The starting design was a nanobody (VHH) modelled against a bacterial DUF3718 domain-containing protein.

Target sequence: MKIQHAFAALTLGCLSLGATAAMSPDVENKLIAVCKTGLSDSQVQFLSTMKEHRINETRVFPRLVCNGETFYDFAVSNGSNRTAERIARYLPGKVTIKDLAMNHADEMLYVEFDK

Starting nanobody: QVQLVESGGGLVQAGGSLRLSCAVSGRGLRPLATGWFRQAPGKEREFVATITASGKIKLYADSVKGRFTISRDTAKNMVFLQMNSLKIEDTALYYCAVAVGPRGPHYTDPEDYDYWGQGTQVTVSS

Modelled complex:
């Protein structure tokens, strides 16, 4: 009785593993603002944006994808080399177990926006 | 569902050239980087070259700089490795790999990559 009910409840409660968590509009807007700091090499814009939105750089920078590019690559691609250097400080270096620090949240943070 | 298919391997004389191709496909796949690695018998898989999704950032192992060129054709979802001035020590099974998860700027370790092809053999003779 208990075992069969537990199995049935677990089966019925097991939704698709493919479900994607929706990002709130407020979080999305913050991440877009972060991405946009990669469009210019302005250190003032970079620092003020992170402060204004209380960005956790260690958690966000490795996971953020701006218009199909990682945040670091996006900054480099747009000629923001000093900004890219700042971003790199928060990325794992040559880490063989990198997923231990980045396995929370379970996904990359994708945003799309007009430049 | 993800498929990485390498081609272009073969037998070539030292000093010769080969061009490897990696065709990348998969539903929902969002590559952040594509890399080439190689493995000779009895050795660990070693980094050769990597290219980012934008194509603007390329990294090479020191042993192949100036001889190998990585490139991509975004419209065809293909990545290429042009190998010139081939040496006997370039003999190996060459793998392409794709990274889709969190990582640093390096992409130089096999553990940075999430999907792997079956490999194509390159043999450099005499």
């Amino acid at each position: 009785m208990k075992i069969q009910h537990a199995f049935a409840a677990l089966t019925l409660g097991c939704l698709s593993l493919g479900a994607t968590a929706a990002m709130s509009p407020d979080v999305e807007n913050k991440l877009i603002a972060v991405c946009k700091t990669g469009l210019s090499d302005s250190q003032v814009q970079f620092l003020s944006t992170m402060k204004e939105h209380r960005i956790n750089e260690t958690r966000v920078f490795p996971r953020l994808v701006c218009n199909g590019e990682t945040f670091y690559d996006f900054a480099v691609s747009n000629g923001s080399n000093r900004t890219a250097e700042r971003i790199a400080r928060y990325l794992p270096g040559k880490v063989t177990i990198k997923d231990l620090a980045m396995n929370h949240a379970d996904e990359m943070l994708y945003v799309e926006f007009d430049k | 569902q993800v498929q990485l298919v390498e081609s272009g391997g073969g037998l070539v004389q030292a000093g010769g050239s080969l061009r490897l191709s990696c065709a990348v496909s998969g539903r929902g796949l969002r590559p952040l980087a594509t890399g080439w690695f190689r493995q000779a018998p009895g050795k660990e898989r070693e980094f050769v070259a990597t290219i980012t999704a934008s194509g603007k950032i390329k990294l090479y192992a020191d042993s192949v700089k100036g001889r190998f060129t990585i490139s991509r054709d975004t419209a065809k979802n293909m990545v290429f490795l042009q190998m010139n001035s081939l040496k006997i020590e370039d003999t190996a099974l060459y793998y392409c790999a794709v990274a889709v998860g969190p990582r640093g700027p390096h992409y130089t370790d096999p553990e940075d990559y999430d999907y792997w092809g079956q490999g194509t053999q390159v043999t450099v003779s005499s």

Numbering runs sequentially along each chain, with no antibody scheme. All structures and outcomes here were computed, not measured.

In the binder's CDR1, Arg30 lay against target Tyr110, and Leu32 against target Val65 and Thr70. CDR2 followed a target helix, with Thr52 on Asp73, Lys56 on Ser77 and Ile57 on Asp73 and Val76, while Ser54 hydrogen-bonded to nearby Glu69. From CDR3, Pro102 met target Pro62 and Met108, Pro105 met target Tyr72 and Leu91, Tyr107 hydrogen-bonded to target Asp73, and Asp109 touched target Lys94.

## Design 1

My read on V100R+Y107D+D109E was probably no real difference in predicted affinity. In the binder's CDR3, Arg100 reached target Ala105 and Glu109 formed a salt bridge with target Lys94, but Asp107 lost the tyrosine's hydrogen bond to target Asp73. Gains and losses may have cancelled. The starting design remained the parent sequence.

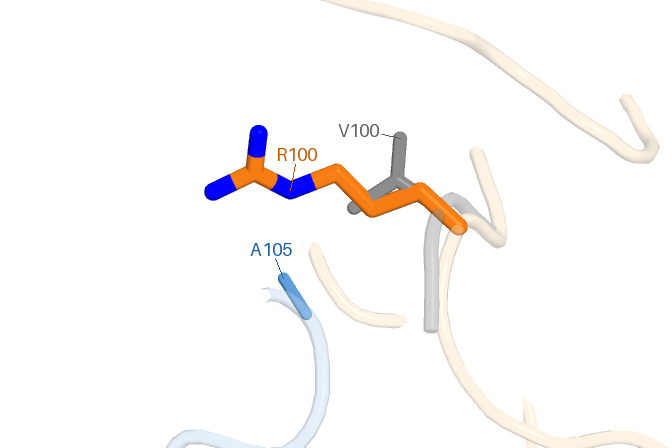
V100R beside target Ala105, with the old side chain gray, the new one orange and target residues blue. Throughout, dashed lines are the polar contacts of just the one model drawn; a bond that most other predictions lack is treated as absent in the text.

## Design 2

With R30Y+R103Y+T108E, binding dropped sharply, per the model. The variant could not be placed reliably. Binder Arg30 had rested on target Tyr110, Arg103 had only grazed target Leu91 and Pro92, and Thr108 had no lasting partner. Trading away two arginines and adding a glutamate made the loops more negative, possibly a poor match for target Glu69 and Asp73.

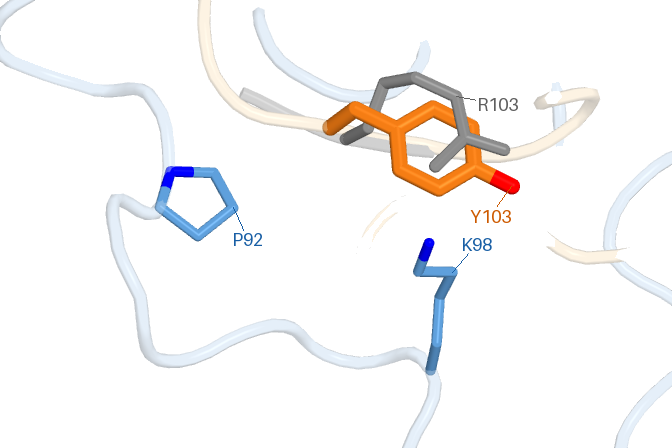
R103Y with target Pro92 and Lys98.

## Design 3

The L32I+H106P variant was predicted to bind less tightly than the parent sequence. Binder Ile32 kept target Thr70 but lost Val65, perhaps because isoleucine branches closer to the backbone than leucine. Position 106 made no consistent contact either way, but proline may have reshaped CDR3, since neighbouring Pro105 lost target Leu91.

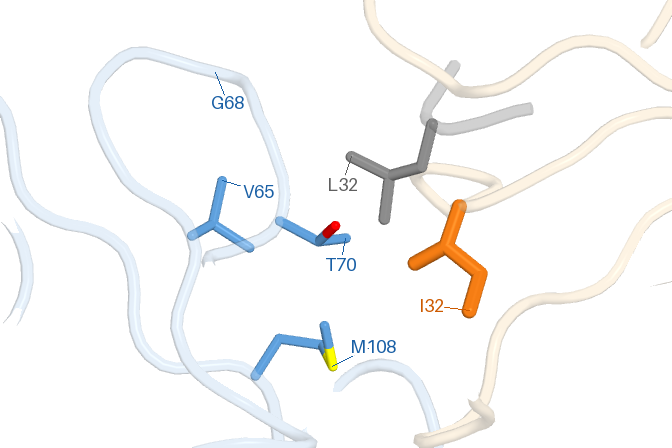
L32I among target Val65, Gly68, Thr70 and Met108.

## Design 4

Set against the parent sequence, I57V+T108I came out weaker in the prediction. The shorter valine in CDR2 still touched target Val76 but no longer Asp73. Binder position 108 stayed out of regular contact, so its new hydrophobic side chain found no partner. Either swap could have been responsible.

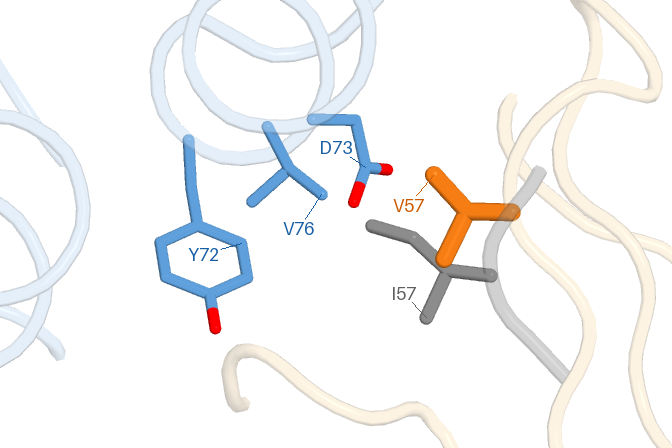
I57V next to target Tyr72, Asp73 and Val76.

## Design 5

The model placed G101Y+P105W far below the parent sequence. No dependable binding arrangement emerged. Binder Gly101 had just brushed target Met108, and Pro105 had nestled against target Tyr72 and Leu91. Two large aromatics may have crowded this stretch of CDR3, while also removing glycine's flexibility and proline's constraint.

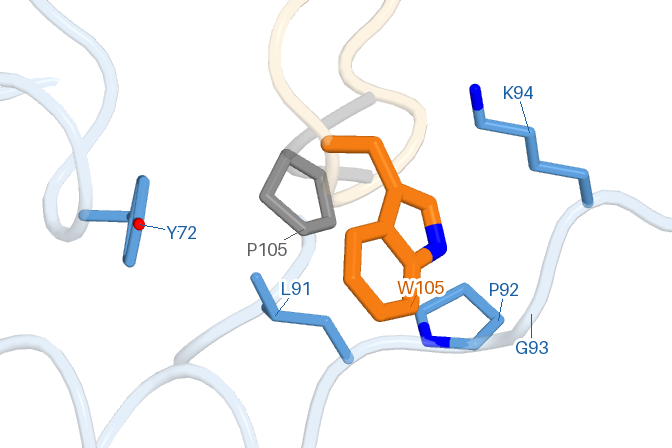
P105W with target Tyr72 and Leu91 through Lys94.

## Design 6

I read L32D+P105S+E111V as a large loss in predicted affinity. The model could not settle on a complex. Polar groups replaced binder Leu32, on target Val65 and Thr70, and Pro105, on target Tyr72 and Leu91, plausibly spoiling both nonpolar contacts. Binder Glu111 had only skimmed target Lys98.

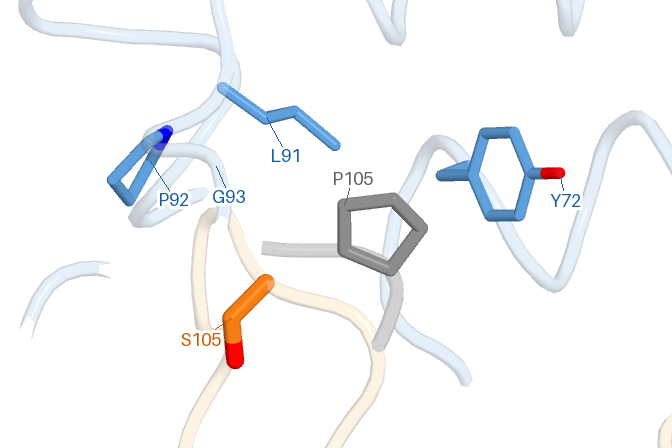
P105S, laid onto the earlier design's pose, near target Tyr72, Leu91, Pro92 and Gly93.

## Design 7

Modelled binding fell steeply with L32Y+P102V+Y107S. All three binder positions had been engaged: Leu32 with target Val65 and Thr70, Pro102 with target Pro62 and Met108, and Tyr107 with target Asp73. The variant's placement was too uncertain to assign blame, though design 1 suggested that Tyr107's hydrogen bond could be spared.

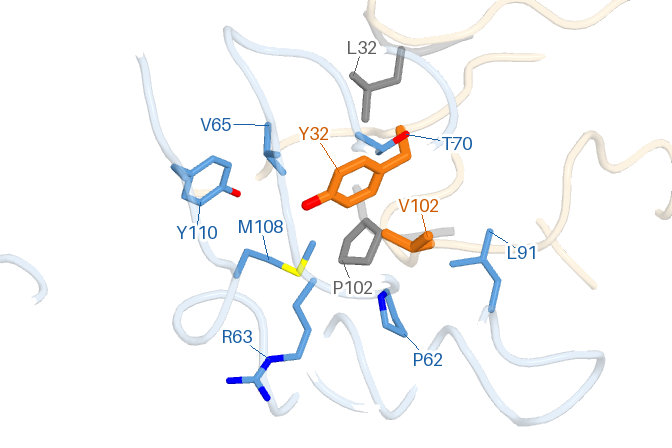
P102V and L32Y amid target Pro62, Val65, Thr70 and Met108.

## Design 8

H106Y+E111D was expected to bind less tightly than the parent sequence. Binder His106 had no regular partner and Glu111 was only marginally near target Lys98, yet the variant's position on the target became uncertain. The contacts did not explain this.

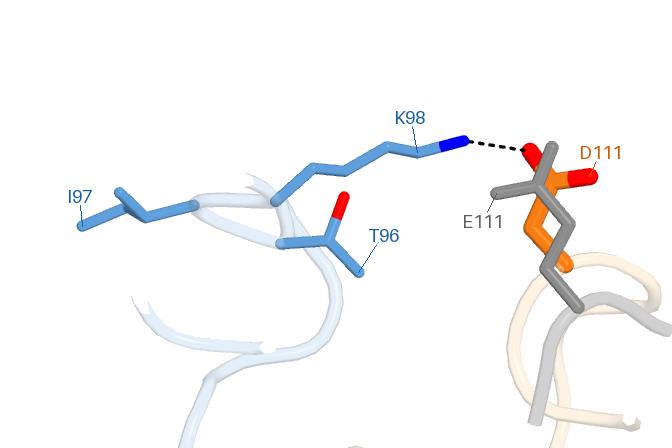
E111D alongside target Thr96, Ile97 and Lys98.

## Design 9

Between L32K+P102F+E111H and the parent sequence, the variant was computed to bind much more weakly. It had no trustworthy placement. Lysine put a charge where binder Leu32 had met target Val65, and phenylalanine may have been too bulky for Pro102's spot by target Pro62 and Met108. The swap at 111 changed only a fringe contact.

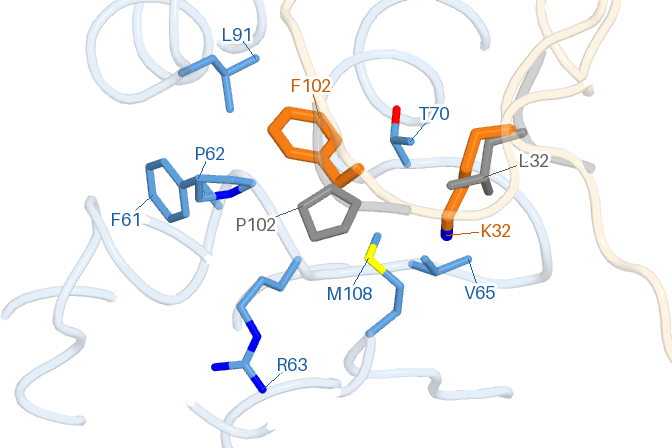
P102F and L32K, laid onto the earlier design's pose, near target Pro62, Val65, Thr70 and Met108.

## Design 10

The prediction put T52S+I57V far above the parent sequence. Both CDR2 side chains lost a methyl group yet kept their partners, Ser52 on target Asp73 and Val57 on target Asp73 and Val76. Binder Gly104 also gained a backbone-to-backbone hydrogen bond with target Pro92.

Val57 had missed Asp73 in design 4, so its fit apparently depended on context. Trimming both positions may have let CDR2 settle better on the helix, though T52S was never tested alone. This became the parent sequence.

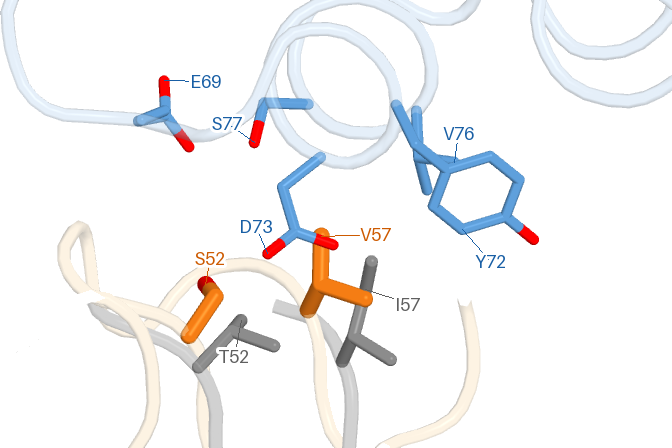
I57V and T52S facing target Glu69, Asp73, Val76 and Ser77.

## Design 11

For K56M+P105L+Y113F, my read was a probable gain in predicted affinity. Binder Met56 kept target Ser77 without lysine's charge, and position 113 stayed out of steady contact. Leu105 retained target Ala88 and traded Tyr72 and Leu91 for Gly93. Unlike proline, leucine has a backbone NH, and it took over the backbone bond to target Pro92 from Gly104.

Binder Pro102 also reached target Arg63, while Arg103 gained target Thr70 and a backbone bond to target Pro62. That reseating of CDR3 may explain the gain. All three swaps were carried forward.

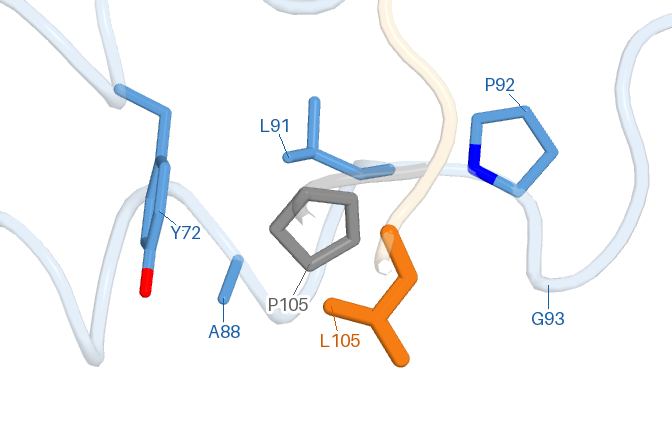
P105L among target Tyr72, Ala88, Leu91, Pro92 and Gly93.

## Design 12

With R30V+R103W+E111S, binding dropped heavily in the model. No convincing complex formed. In the parent sequence, binder Arg103 hydrogen-bonded to target Thr70, lay against Tyr72 and formed a salt bridge with Asp73, a charge pairing tryptophan cannot supply. Shortening binder Arg30 also put its contact with target Tyr110 at risk, whereas Glu111 was peripheral.

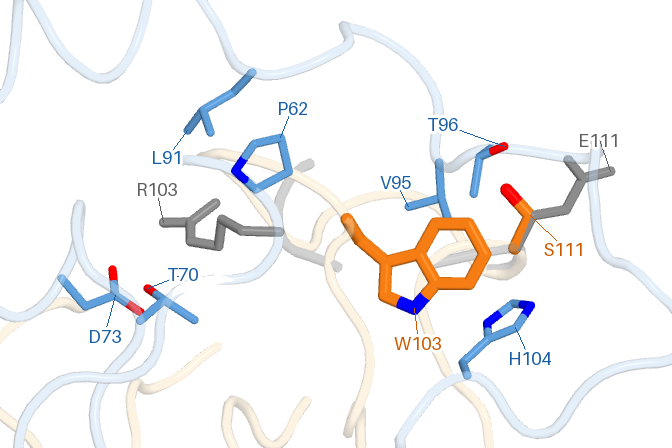
R103W and E111S, laid onto the earlier design's pose, with target Pro62, Thr70, Asp73 and Val95.

## Design 13

L32I+R103F+D114R was predicted to bind far less tightly than the parent sequence. Its placement was unreliable. Phenylalanine could not reproduce binder Arg103's polar side-chain bonds to target Thr70 and Asp73, and Ile32 had already missed target Val65 in design 3. Binder Asp114 had only grazed target His104.

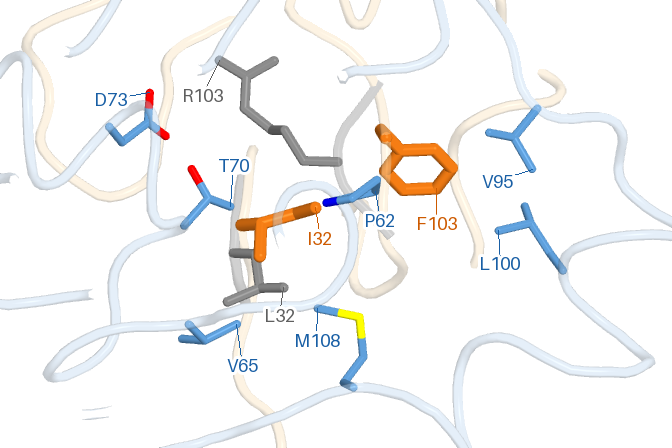
R103F and L32I with target Pro62, Val65, Thr70 and Asp73.

## Design 14

Compared with the parent sequence, G101A+P102I+L105P bound more tightly in the model. Binder Ala101 used its added methyl against target Asn103, His104 and Met108. Ile102 kept target Pro62, Arg63 and Met108, exchanged Glu107 for Thr70, and hydrogen-bonded through its backbone to target Asn103. The restored Pro105 regained target Tyr72 and Leu91.

Binder Arg103 left target Pro62 and Thr70 to hydrogen-bond with the backbone of target Asn103, and binder Asp112 gained a salt bridge to target Lys98. Modest nonpolar side chains seemed to fill this surface well, although no swap was isolated. This became the parent sequence.

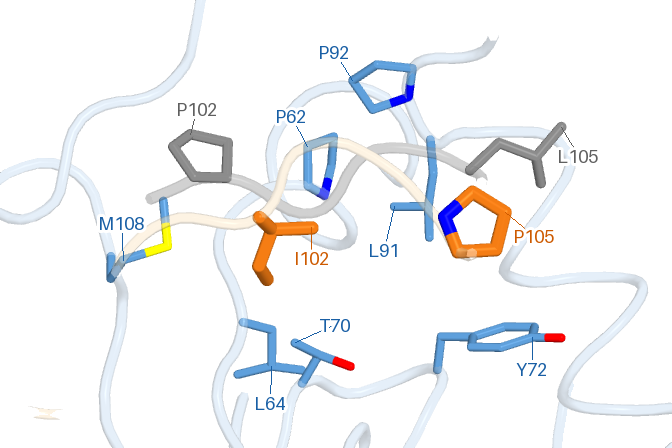
P102I and L105P against target Pro62, Thr70, Tyr72, Leu91 and Met108.

## Design 15

The model placed E111M+D112Q about level with the parent sequence. Binder Gln112 gave up the salt bridge to target Lys98 and touched Val95, while Met111 found target Leu100 and Ile102 added target Leu64. The new packing may have offset the lost charge pair. Neither swap was kept.

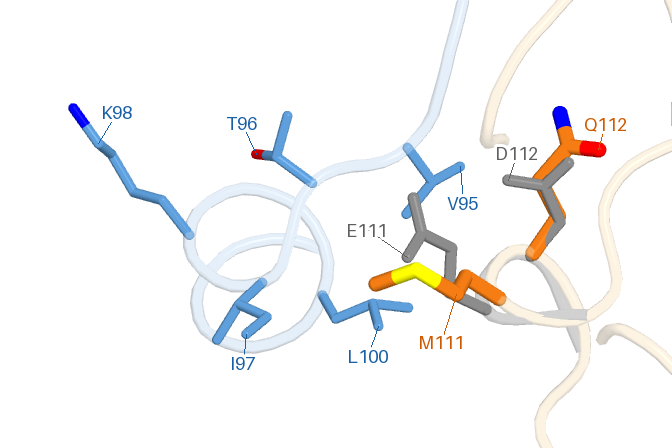
E111M and D112Q along target Val95 through Lys98 and Leu100.

## Design 16

I read A53Q+R103Y as a large loss in predicted affinity. Binder position 53 merely skimmed target Gly68 either way. Tyr103 touched target Asn103 but lacked the arginine's hydrogen bond to that backbone and its contact with target Met102. Binder Ile102 gained target Leu91, but Ala101 lost target Met108 and Asp112 lost its salt bridge. As with the earlier aromatics at 103, replacing arginine looked the likelier cause.

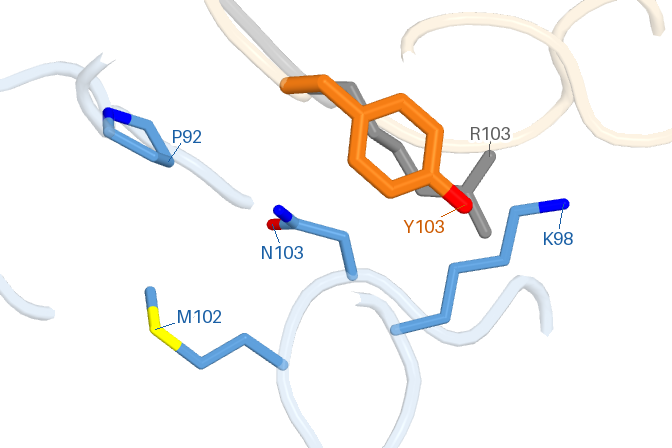
R103Y near target Pro92, Lys98, Met102 and Asn103.

## Design 17

Predicted binding fell sharply with L32N+S52R+P105S. The model found no reliable arrangement. Binder Leu32 and Pro105 turned polar again, probably weakening the packing on target Val65 and on Tyr72, Ala88 and Leu91. Arg52 could in principle pair with target Asp73, but may have been too large for serine's spot.

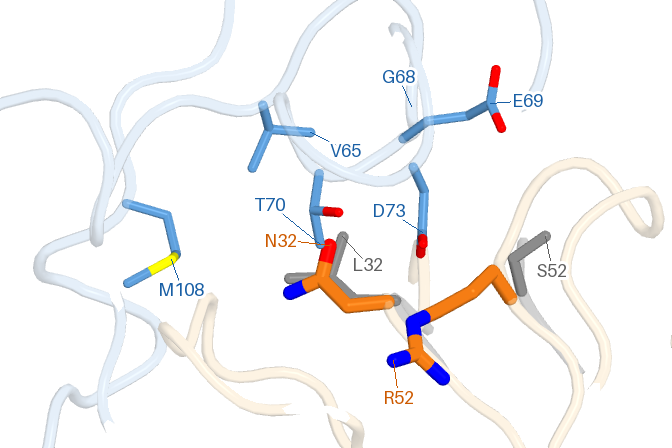
L32N and S52R, laid onto the earlier design's pose, by target Val65, Glu69, Thr70 and Asp73.

## The overall best and what the predictions favor

Design 14 was the best, carrying T52S+K56M+I57V+G101A+P102I+Y113F. It was predicted to bind far better than the start, with a confidently modelled interface.

Final sequence: QVQLVESGGGLVQAGGSLRLSCAVSGRGLRPLATGWFRQAPGKEREFVATISASGMVKLYADSVKGRFTISRDTAKNMVFLQMNSLKIEDTALYYCAVAVAIRGPHYTDPEDFDYWGQGTQVTVSS

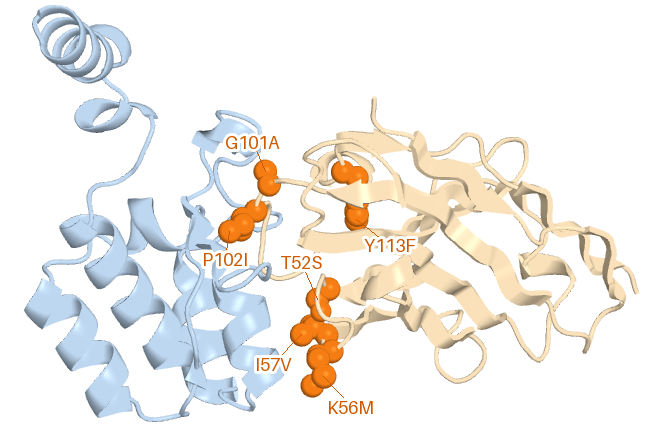
The whole final complex, target pale blue and binder pale orange, with side chains that differ from the start as orange spheres.

Swaps always came in groups, so single-position preferences are inferences. In CDR1, the predictions favored keeping Leu32 on target Val65 and Thr70, and Arg30 on target Tyr110. In CDR2, they favored compact Ser52 and Val57 together over target Asp73 and Val76, with Ser54 hydrogen-bonding to target Glu69 and Ser77.

In CDR3, they favored a small Ala101 by target Asn103, His104 and Met108, an aliphatic Ile102 across target Pro62, Arg63, Thr70 and Met108, and Arg103 for polar bonding. Position 105 suited a modest nonpolar residue near target Ala88, with proline also covering Tyr72 and Leu91 and leucine workable. Binder Asp109 and Asp112 paired with target Lys98, though the Asp112 bridge appeared replaceable.

The predictions argued against replacing binder Leu32, placing aromatics at 101 through 103, putting serine or tryptophan at 105, or introducing arginine at 52.